# Substitutions in a nanobody against a nuclear transport factor 2 family protein

The target is a nuclear transport factor 2 family protein from Sphaerotilaceae.

Target sequence: MTSAEQLVRDFWQRMASNDFASLAPLLAEDFTLDWPQSRERIRGAANFVRMNTEYPAHGPWRFTLNRLVAGGGASVDEVVTDVSITDGVQRAQALSFFTVHGGRIARMVEFWPEPYAAPANRAHLVEPIPVEALDAGAGTA

Starting nanobody, numbered sequentially rather than by an antibody scheme: QLQLVESGGGLVQAGGSMRLSCAASRNIVRFIVGWHRQAPGKQRELVAKISGDVIYYADSVKGRFTISRDNTKNTVYLQMNSLKVEDTAVYYCAAWRLSGRLLYWGQGTQVTVSS

A model of the two together, with the target as the first chain:
């Protein structure tokens, strides 16, 4: 397991603690998080911690790390995660791209995929997937 | 931006009924929608919320209040029956969504229950 991979797993473990201030030591001084879908940038650990703390979640967030992909070869400082999130009422999925420099997370880019209804035009070519299969581990501790 | 506008508040006698509406400026089907209230000198408290099949009511309003939504009108309703003087408050509509950590509030509507 690379040091970048270990750092990102620690990030999600600290997120799962719901003690968001505990994330600050993992983040670089010039840390940024981009949300391209809304065209927003969070700058700095303090704002990131506050964003997570101020959201009025129904309850403590629970996370399932569905997939982690670390860069191969020369690009070992990049990590991508697919995480399912629940607050006990809602479910979401986040795809997060981490850039690691100097043992700290320097940058994140994060997308929030939205489900859509299966269209009828291809029903003869597909099989349904249970909702829980796509959100495996969501709603469990 | 999502804008929320409450309506339907006013004066009602104890034991009476009132229906609040919250009109959203765009589609809210993927949001948790809810009603909070704030009585003078008290903190804002959650009254009811609806997310898909999950509905929550505060104990103080169970059996008397019903939350519903009409997605074709982007509107959320709070039907309040058997009103009590202690239900007097400003009622706020809220919509929030975990995906993107979005949260929006309305401006509030006054509900006054007289004895």
């Amino acid at each position: 397991m690379t040091s970048a991979e270990q750092l990102v797993r620690d990030f999600w473990q600290r997120m799962a603690s719901n003690d968001f201030a505990s994330l600050a030591p993992l983040l670089a001084e010039d840390f940024t998080l981009d949300w391209p879908q809304s065209r927003e940038r969070i700058r700095g650990a303090a704002n990131f911690v506050r964003m997570n703390t101020e959201y009025p979640a129904h309850g403590p967030w629970r996370f399932t790390l569905n997939r982690l992909v670390a860069g191969g070869g020369a690009s070992v400082d990049e990590v991508v995660t697919d995480v399912s999130i629940t607050d006990g009422v809602q479910r979401a999925q986040a795809l997060s791209f981490f850039t690691v420099h100097g043992g700290r997370i320097a940058r994140m880019v994060e997308f929030w995929p939205e489900p859509y209804a299966a269209p009828a035009n291809r029903a003869h070519l597909v099989e349904p997937i249970p909702v829980e299969a796509l959100d495996a581990g969501a709603g469990t501790a | 931006q999502l804008q929320l506008v409450e309506s339907g508040g006013g004066l009602v006698q104890a034991g009476g009924s009132m229906r609040l509406s919250c009109a959203a400026s765009r589609n809210i089907v993927r949001f948790i929608v809810g009603w909070h209230r704030q009585a003078p000198g008290k903190q804002r408290e959650l009254v009811a919320k609806i997310s898909g099949d999950v509905i929550y009511y505060a104990d103080s309003v169970k059996g008397r209040f019903t939350i519903s939504r009409d997605n074709t009108k982007n509107t959320v309703y709070l039907q309040m029956n058997s009103l009590k003087v202690e239900d007097t408050a400003v009622y706020y509509c809220a919509a929030w969504r975990l995906s993107g950590r979005l949260l929006y509030w309305g401006q509030g509507t006054q509900v006054t229950v007289s004895s």

All structures, and all judgments of whether a substitution strengthens, weakens or preserves binding, are computed rather than measured.

## Design 1: Ser99Val

Ser99, in the binder's CDR3 loop, hydrogen bonds to target Glu114. If we introduce Ser99Val, predicted binding holds steady, and the starting sequence remains the working design. Valine has no hydroxyl for that bond and instead rests against target Ala92 and Trp112. The new nonpolar contact may offset the lost polar one.

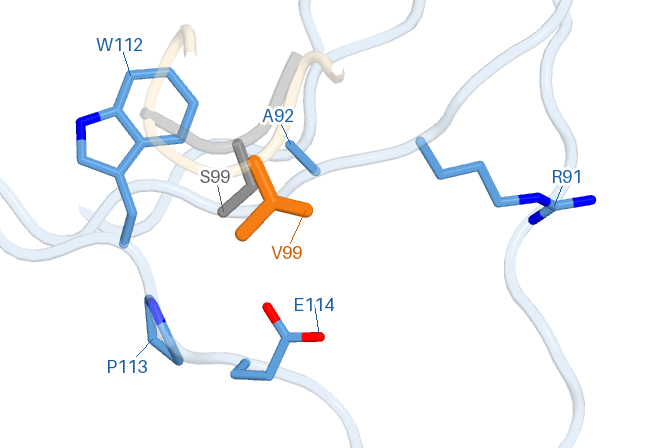
Ser99Val near target Ala92, Trp112 and Glu114, with the old side chain in gray, the new one in orange and target residues in blue. The close-ups each come from a single predicted structure, whose polar contacts are dashed; the text counts only contacts that most of the models share.

## Design 2: Leu98Glu

Leu98 in CDR3 nestles among target Trp61, Ile85, Thr86, Gln90, Arg91 and Ala92, and makes backbone hydrogen bonds to Tyr55 and Gln90. Introducing Leu98Glu sharply decreases predicted affinity, so leucine stays. The variant cannot be placed reliably on the target. A likely cause is the cost of burying a carboxylate among largely nonpolar groups.

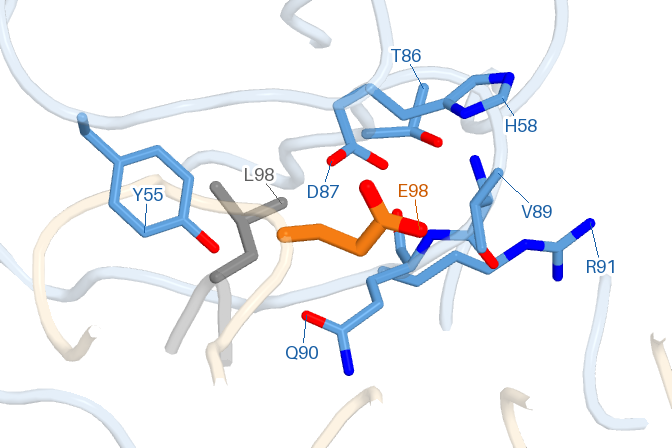
Leu98Glu laid onto the earlier design's pose, with target Tyr55, Thr86, Gln90 and Arg91.

## Design 3: Arg101Met

Arg101 in CDR3 lies against target Met51, Tyr55, Trp61 and Trp112 and hydrogen bonds to Asn52. With Arg101Met, the binder is predicted to grip the target better, and this becomes the working design. Methionine gives up the hydrogen bond, keeps the other neighbours and adds target Trp35. This aromatic pocket probably prefers a long, flexible side chain that has no charge to bury.

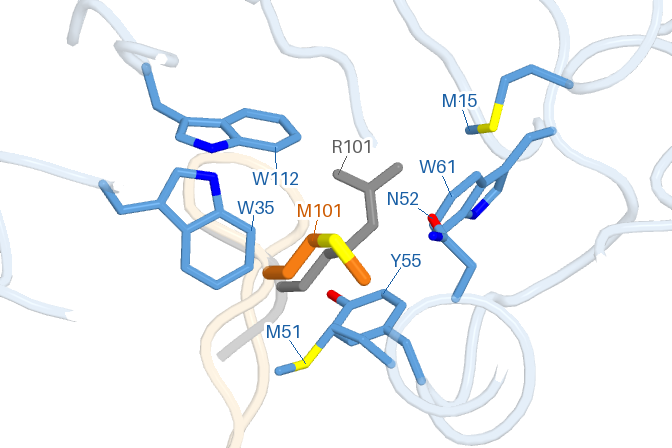
Arg101Met among target Trp35, Met51, Asn52, Tyr55, Trp61 and Trp112.

## Design 4: Met101Asn

The binder's Met101, surrounded by target Trp35, Met51, Tyr55, Trp61 and Trp112, now becomes asparagine. The Met101Asn variant is dropped, as it is predicted to bind far worse. No dependable bound arrangement emerges. A short, polar amide probably neither fills the pocket nor recovers the hydrogen bonds it makes in water.

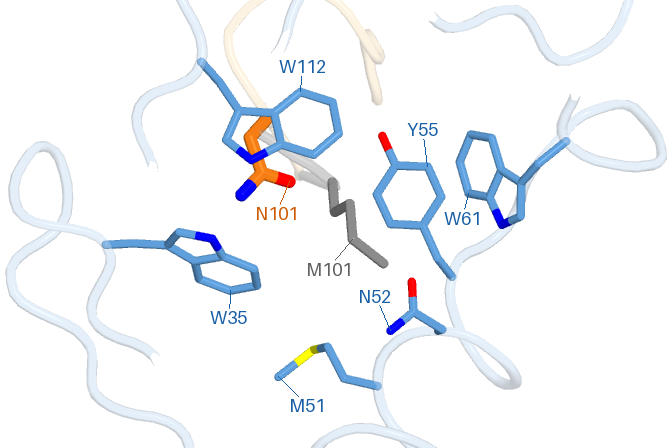
Met101Asn with target Trp35, Met51, Tyr55, Trp61 and Trp112.

## Design 5: Ile32Thr

Ile32 in CDR1 touches target Val89 and Gln90. The modelled complex bearing Ile32Thr is about as tight as that of the working design, which keeps isoleucine. Threonine hydrogen bonds to target Gln90 and meets His58, but leaves Val89. Elsewhere, binder Lys49 gains contact with target His58, while binder Met101 loses target Trp61. These gains and losses may cancel.

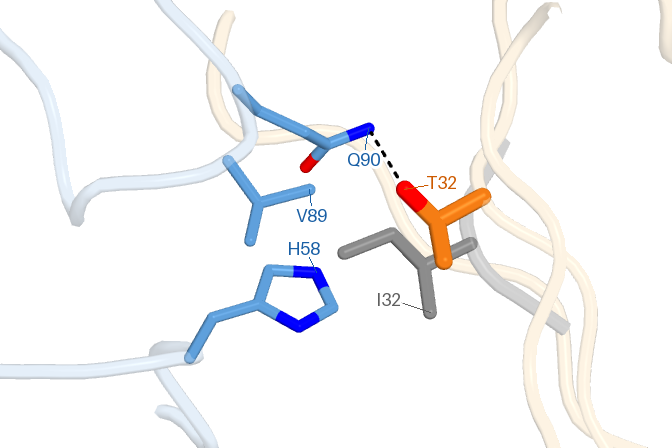
Ile32Thr beside target His58, Val89 and Gln90.

## Design 6: Leu98Trp

Binder Leu98 still sits among target Trp61, Ile85, Thr86, Gln90, Arg91 and Ala92, with a backbone hydrogen bond to Gln90. If we introduce Leu98Trp, we see much looser predicted binding, and leucine is retained. The variant's position on the target is uncertain. Tryptophan is hydrophobic too, but its rigid indole is probably too large for a space that suits leucine.

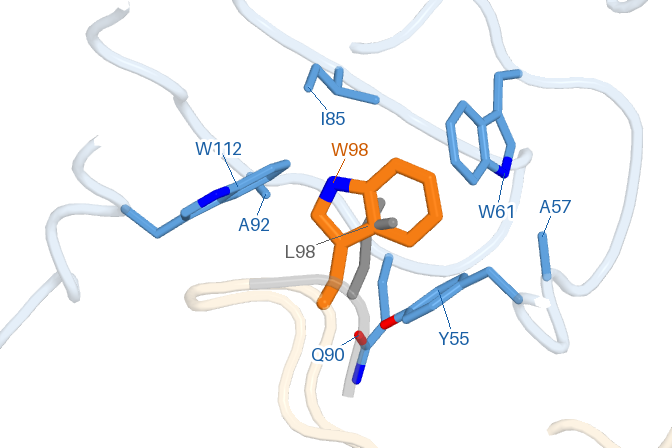
Leu98Trp with target Tyr55, Trp61, Ile85, Gln90 and Ala92.

## Design 7: Met101Val

Binder Met101 reaches target Trp35, Met51, Tyr55, Trp61 and Trp112. Introducing Met101Val lowers computed affinity, so methionine stays. Valine still touches target Trp35, Tyr55 and Trp112 but loses Met51 and Trp61, while binder Lys49 picks up target His58. The short, branched side chain appears to have suitable chemistry but too little reach to fill the pocket.

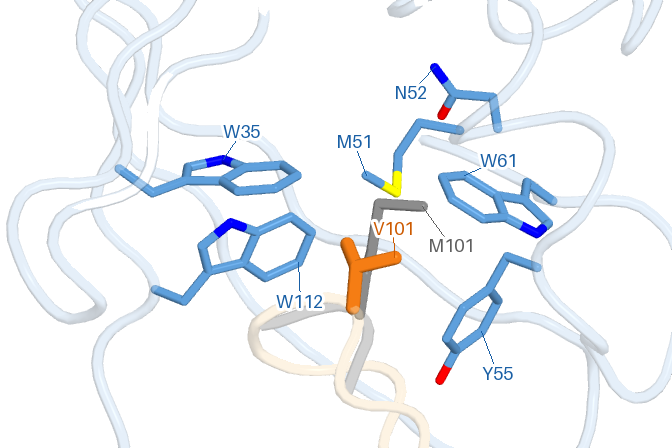
Met101Val among target Trp35, Met51, Tyr55, Trp61 and Trp112.

## Design 8: Trp96Phe

Trp96 in CDR3 hydrogen bonds to the backbone of target Pro56. With Trp96Phe, the binder is expected to hold the target about as well, and the working design is unchanged. Phenylalanine lacks the indole NH donor and instead leans on target Pro56. Aromatic rings often sit favorably against proline, which may make up for the missing bond.

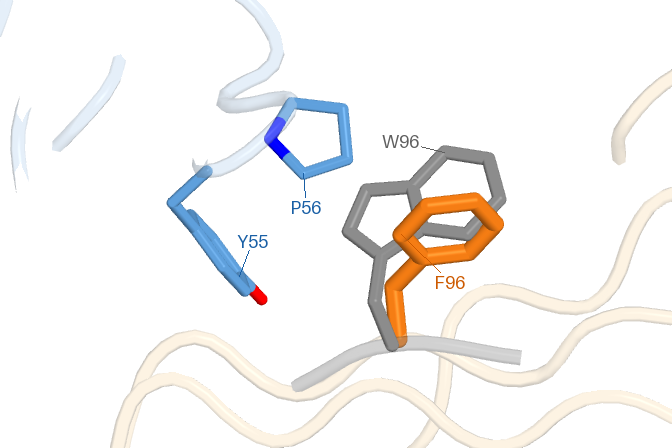
Trp96Phe beside target Tyr55 and Pro56.

## Design 9: Phe31Tyr

Phe31 in CDR1 only grazes target Gln90. The Phe31Tyr variant shows no predicted gain or loss and is not carried forward. Tyrosine makes the same marginal contact, so its added hydroxyl seems to find nothing useful to do at the interface.

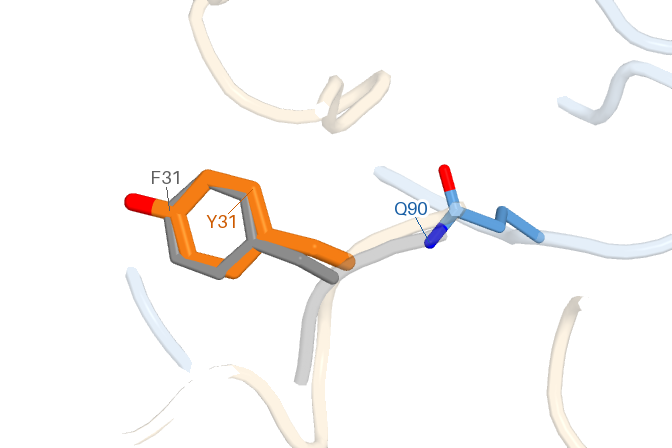
Phe31Tyr near target Gln90.

## Design 10: Arg30Met

Arg30 in CDR1 forms a salt bridge with target Glu114. The complex bearing Arg30Met is predicted to be about as stable as that of the working design, so arginine remains. The salt bridge disappears, and Met30 makes a backbone hydrogen bond to target Gln90. The charge pair may be worth little overall, as is common when water competes for both partners.

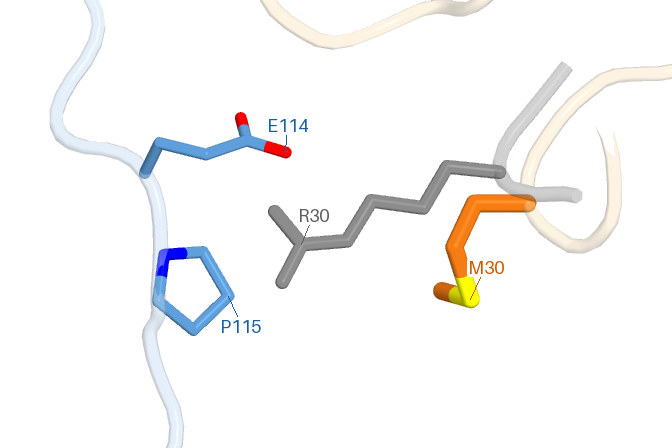
Arg30Met near target Glu114 and Pro115.

## Design 11: Ser51Tyr

Ser51 in the binder's CDR2 scarcely reaches target Val89. If we introduce Ser51Tyr, we see tighter predicted binding, and it joins Arg101Met in the working design. Tyrosine lies against target Val89 and Gln90, and binder Leu98 gains contact with target Tyr55. The ring probably helps by covering a stretch of target loop that serine is too small to engage.

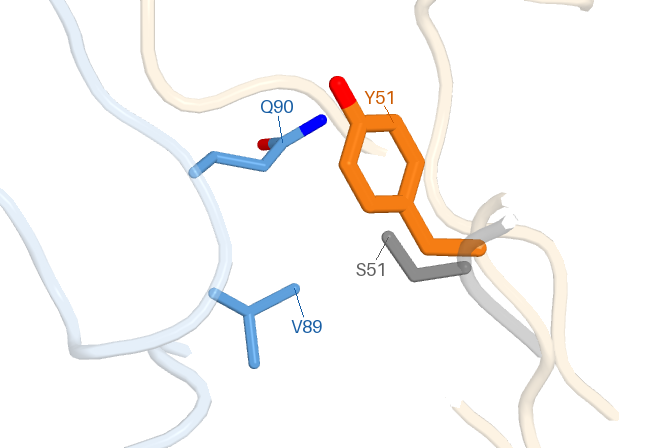
Ser51Tyr beside target Val89 and Gln90.

## Design 12: Val54Ile

Val54 in CDR2 makes only glancing contact with target Val89. Introducing Val54Ile leaves computed affinity essentially unchanged, and valine is kept. The longer isoleucine does settle against target Val89, but the added contact is apparently too small to matter.

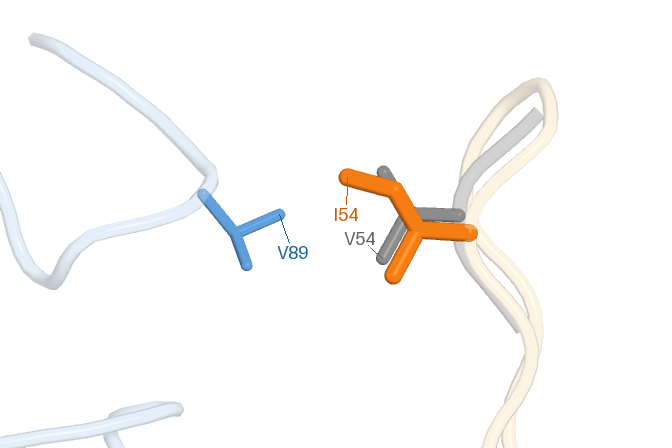
Val54Ile next to target Val89.

## Design 13: Arg30Ser

In the current working design, binder Arg30 forms a salt bridge with target Glu114, a hydrogen bond to the backbone of Pro115 and a backbone hydrogen bond to Gln90. With Arg30Ser, the predicted grip is about the same, and arginine again stays. Serine retains only the bond to target Gln90. Together with Arg30Met, this suggests that the side chain here contributes little, however well connected it looks.

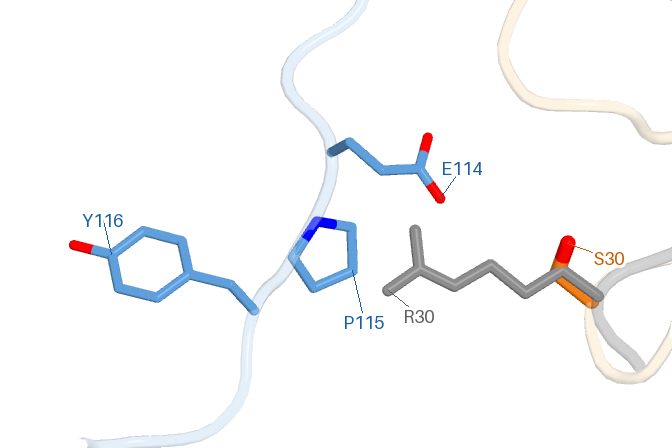
Arg30Ser near target Glu114, Pro115 and Tyr116.

## Design 14: Ile32Thr alongside Tyr51

With Tyr51 now in the binder, Ile32 touches only target Gln90. The Ile32Thr variant is a keeper: it is predicted to bind better and becomes the working design. Threonine hydrogen bonds to both target His58 and Gln90 and rests against His58. Meanwhile, binder Arg30 loses its backbone bond to target Gln90, and binder Met101 loses target Trp61.

The same substitution is neutral in design 5, and the only sequence difference is Ser51Tyr. Tyrosine may take over the covering of target Val89, making isoleucine dispensable, and may help position threonine for the bond to His58.

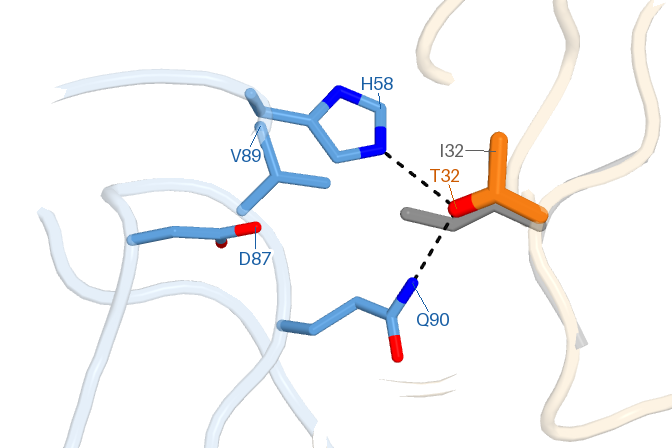
Ile32Thr with target His58, Asp87, Val89 and Gln90.

## Design 15: Met101Trp

Binder Met101 now contacts target Trp35, Met51, Asn52, Tyr55 and Trp112. The complex bearing Met101Trp is predicted to be far looser than that of the working design, so methionine remains. Tryptophan loses target Trp35 but adds Met15 and Trp61, and binder Arg30 gains contact with target Asp135. These contacts alone do not explain so large a drop. The bulky ring may fit only with strain where a slender chain can adapt.

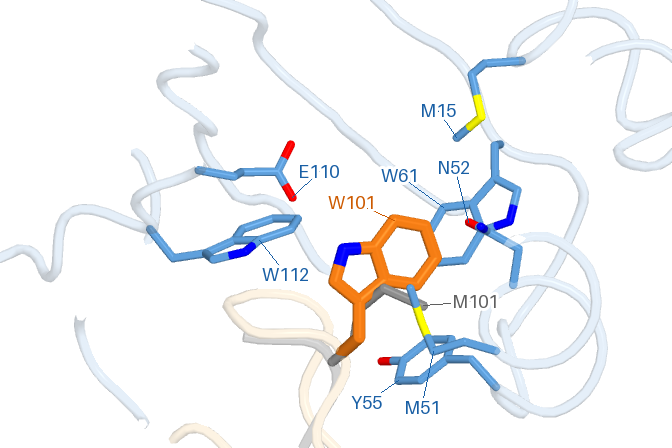
Met101Trp among target Met15, Met51, Asn52, Tyr55, Trp61 and Trp112.

## Design 16: Lys49His

Lys49 in CDR2 lies against target His58. Introducing Lys49His decreases predicted affinity, and lysine is retained. Histidine still touches target His58, but the CDR3 contacts shift. Binder Trp96 stops resting on target Pro56 and instead touches and hydrogen bonds to His58. Binder Leu102 gains a backbone hydrogen bond to target Tyr55, and binder Met101 loses target Asn52. The rearrangement may be unfavorable despite its new bonds, though the cause is unclear.

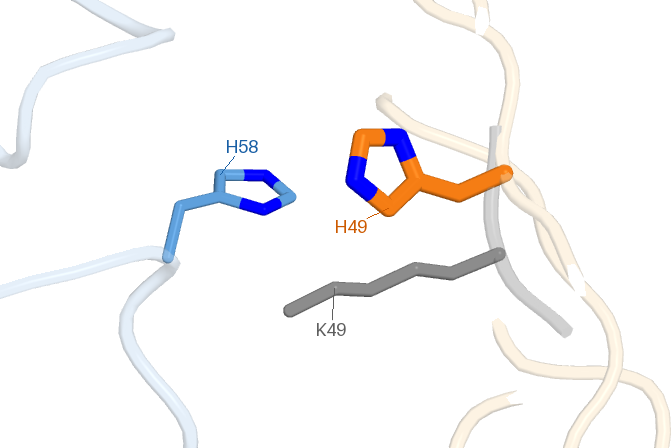
Lys49His beside target His58.

## Design 17: Thr32Asn

Binder Thr32 hydrogen bonds to target His58 and Gln90 and sits against His58. With Thr32Asn, the binder is predicted to grip the target less well, so threonine stays. Asparagine keeps these interactions and also presses on target Gln90, while binder Arg30 regains its backbone bond to that residue. The contacts do not account for the loss. Possibly the more flexible, more polar amide costs more to fix in place and strip of water.

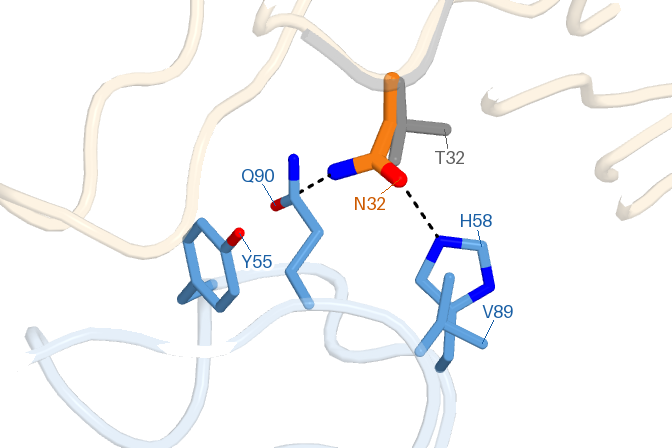
Thr32Asn with target Tyr55, His58, Val89 and Gln90.

## The design with Ile32Thr, Ser51Tyr and Arg101Met

Design 14 ranks highest in the series. It is predicted to bind far better than the starting nanobody, and its interface is modelled with moderate confidence.

Final sequence: QLQLVESGGGLVQAGGSMRLSCAASRNIVRFTVGWHRQAPGKQRELVAKIYGDVIYYADSVKGRFTISRDNTKNTVYLQMNSLKVEDTAVYYCAAWRLSGMLLYWGQGTQVTVSS

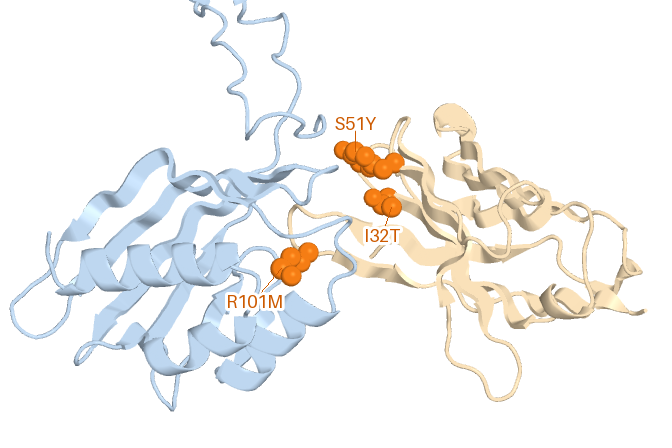
The whole final complex, with the target in pale blue, the binder in pale orange and the side chains of binder Thr32, Tyr51 and Met101 as orange spheres.

## What this target wants from a binder

The predictions favor medium-sized nonpolar side chains at binder positions 98 and 101, which appear to carry the interface. Leucine at 98 suits the space by target Trp61, Ile85 and Ala92, and its backbone bonds to Tyr55 and Gln90. Methionine at 101 offers length and flexibility to the pocket lined by target Trp35, Met51, Tyr55 and Trp112.

Around this core, they favor tyrosine at binder position 51 to cover target Val89 and Gln90. With that tyrosine present, threonine is preferred at 32, where it links target His58 and Gln90. Lysine is preferred to histidine at 49. Binder positions 30, 31, 54, 96 and 99 tolerate the substitutions tried without gaining from them.

The predictions argue most strongly against glutamate at 98, asparagine at 101 and tryptophan at either site, and less strongly against valine at 101 and asparagine at 32. They appear to reward a match in size and polarity more than additional contacts.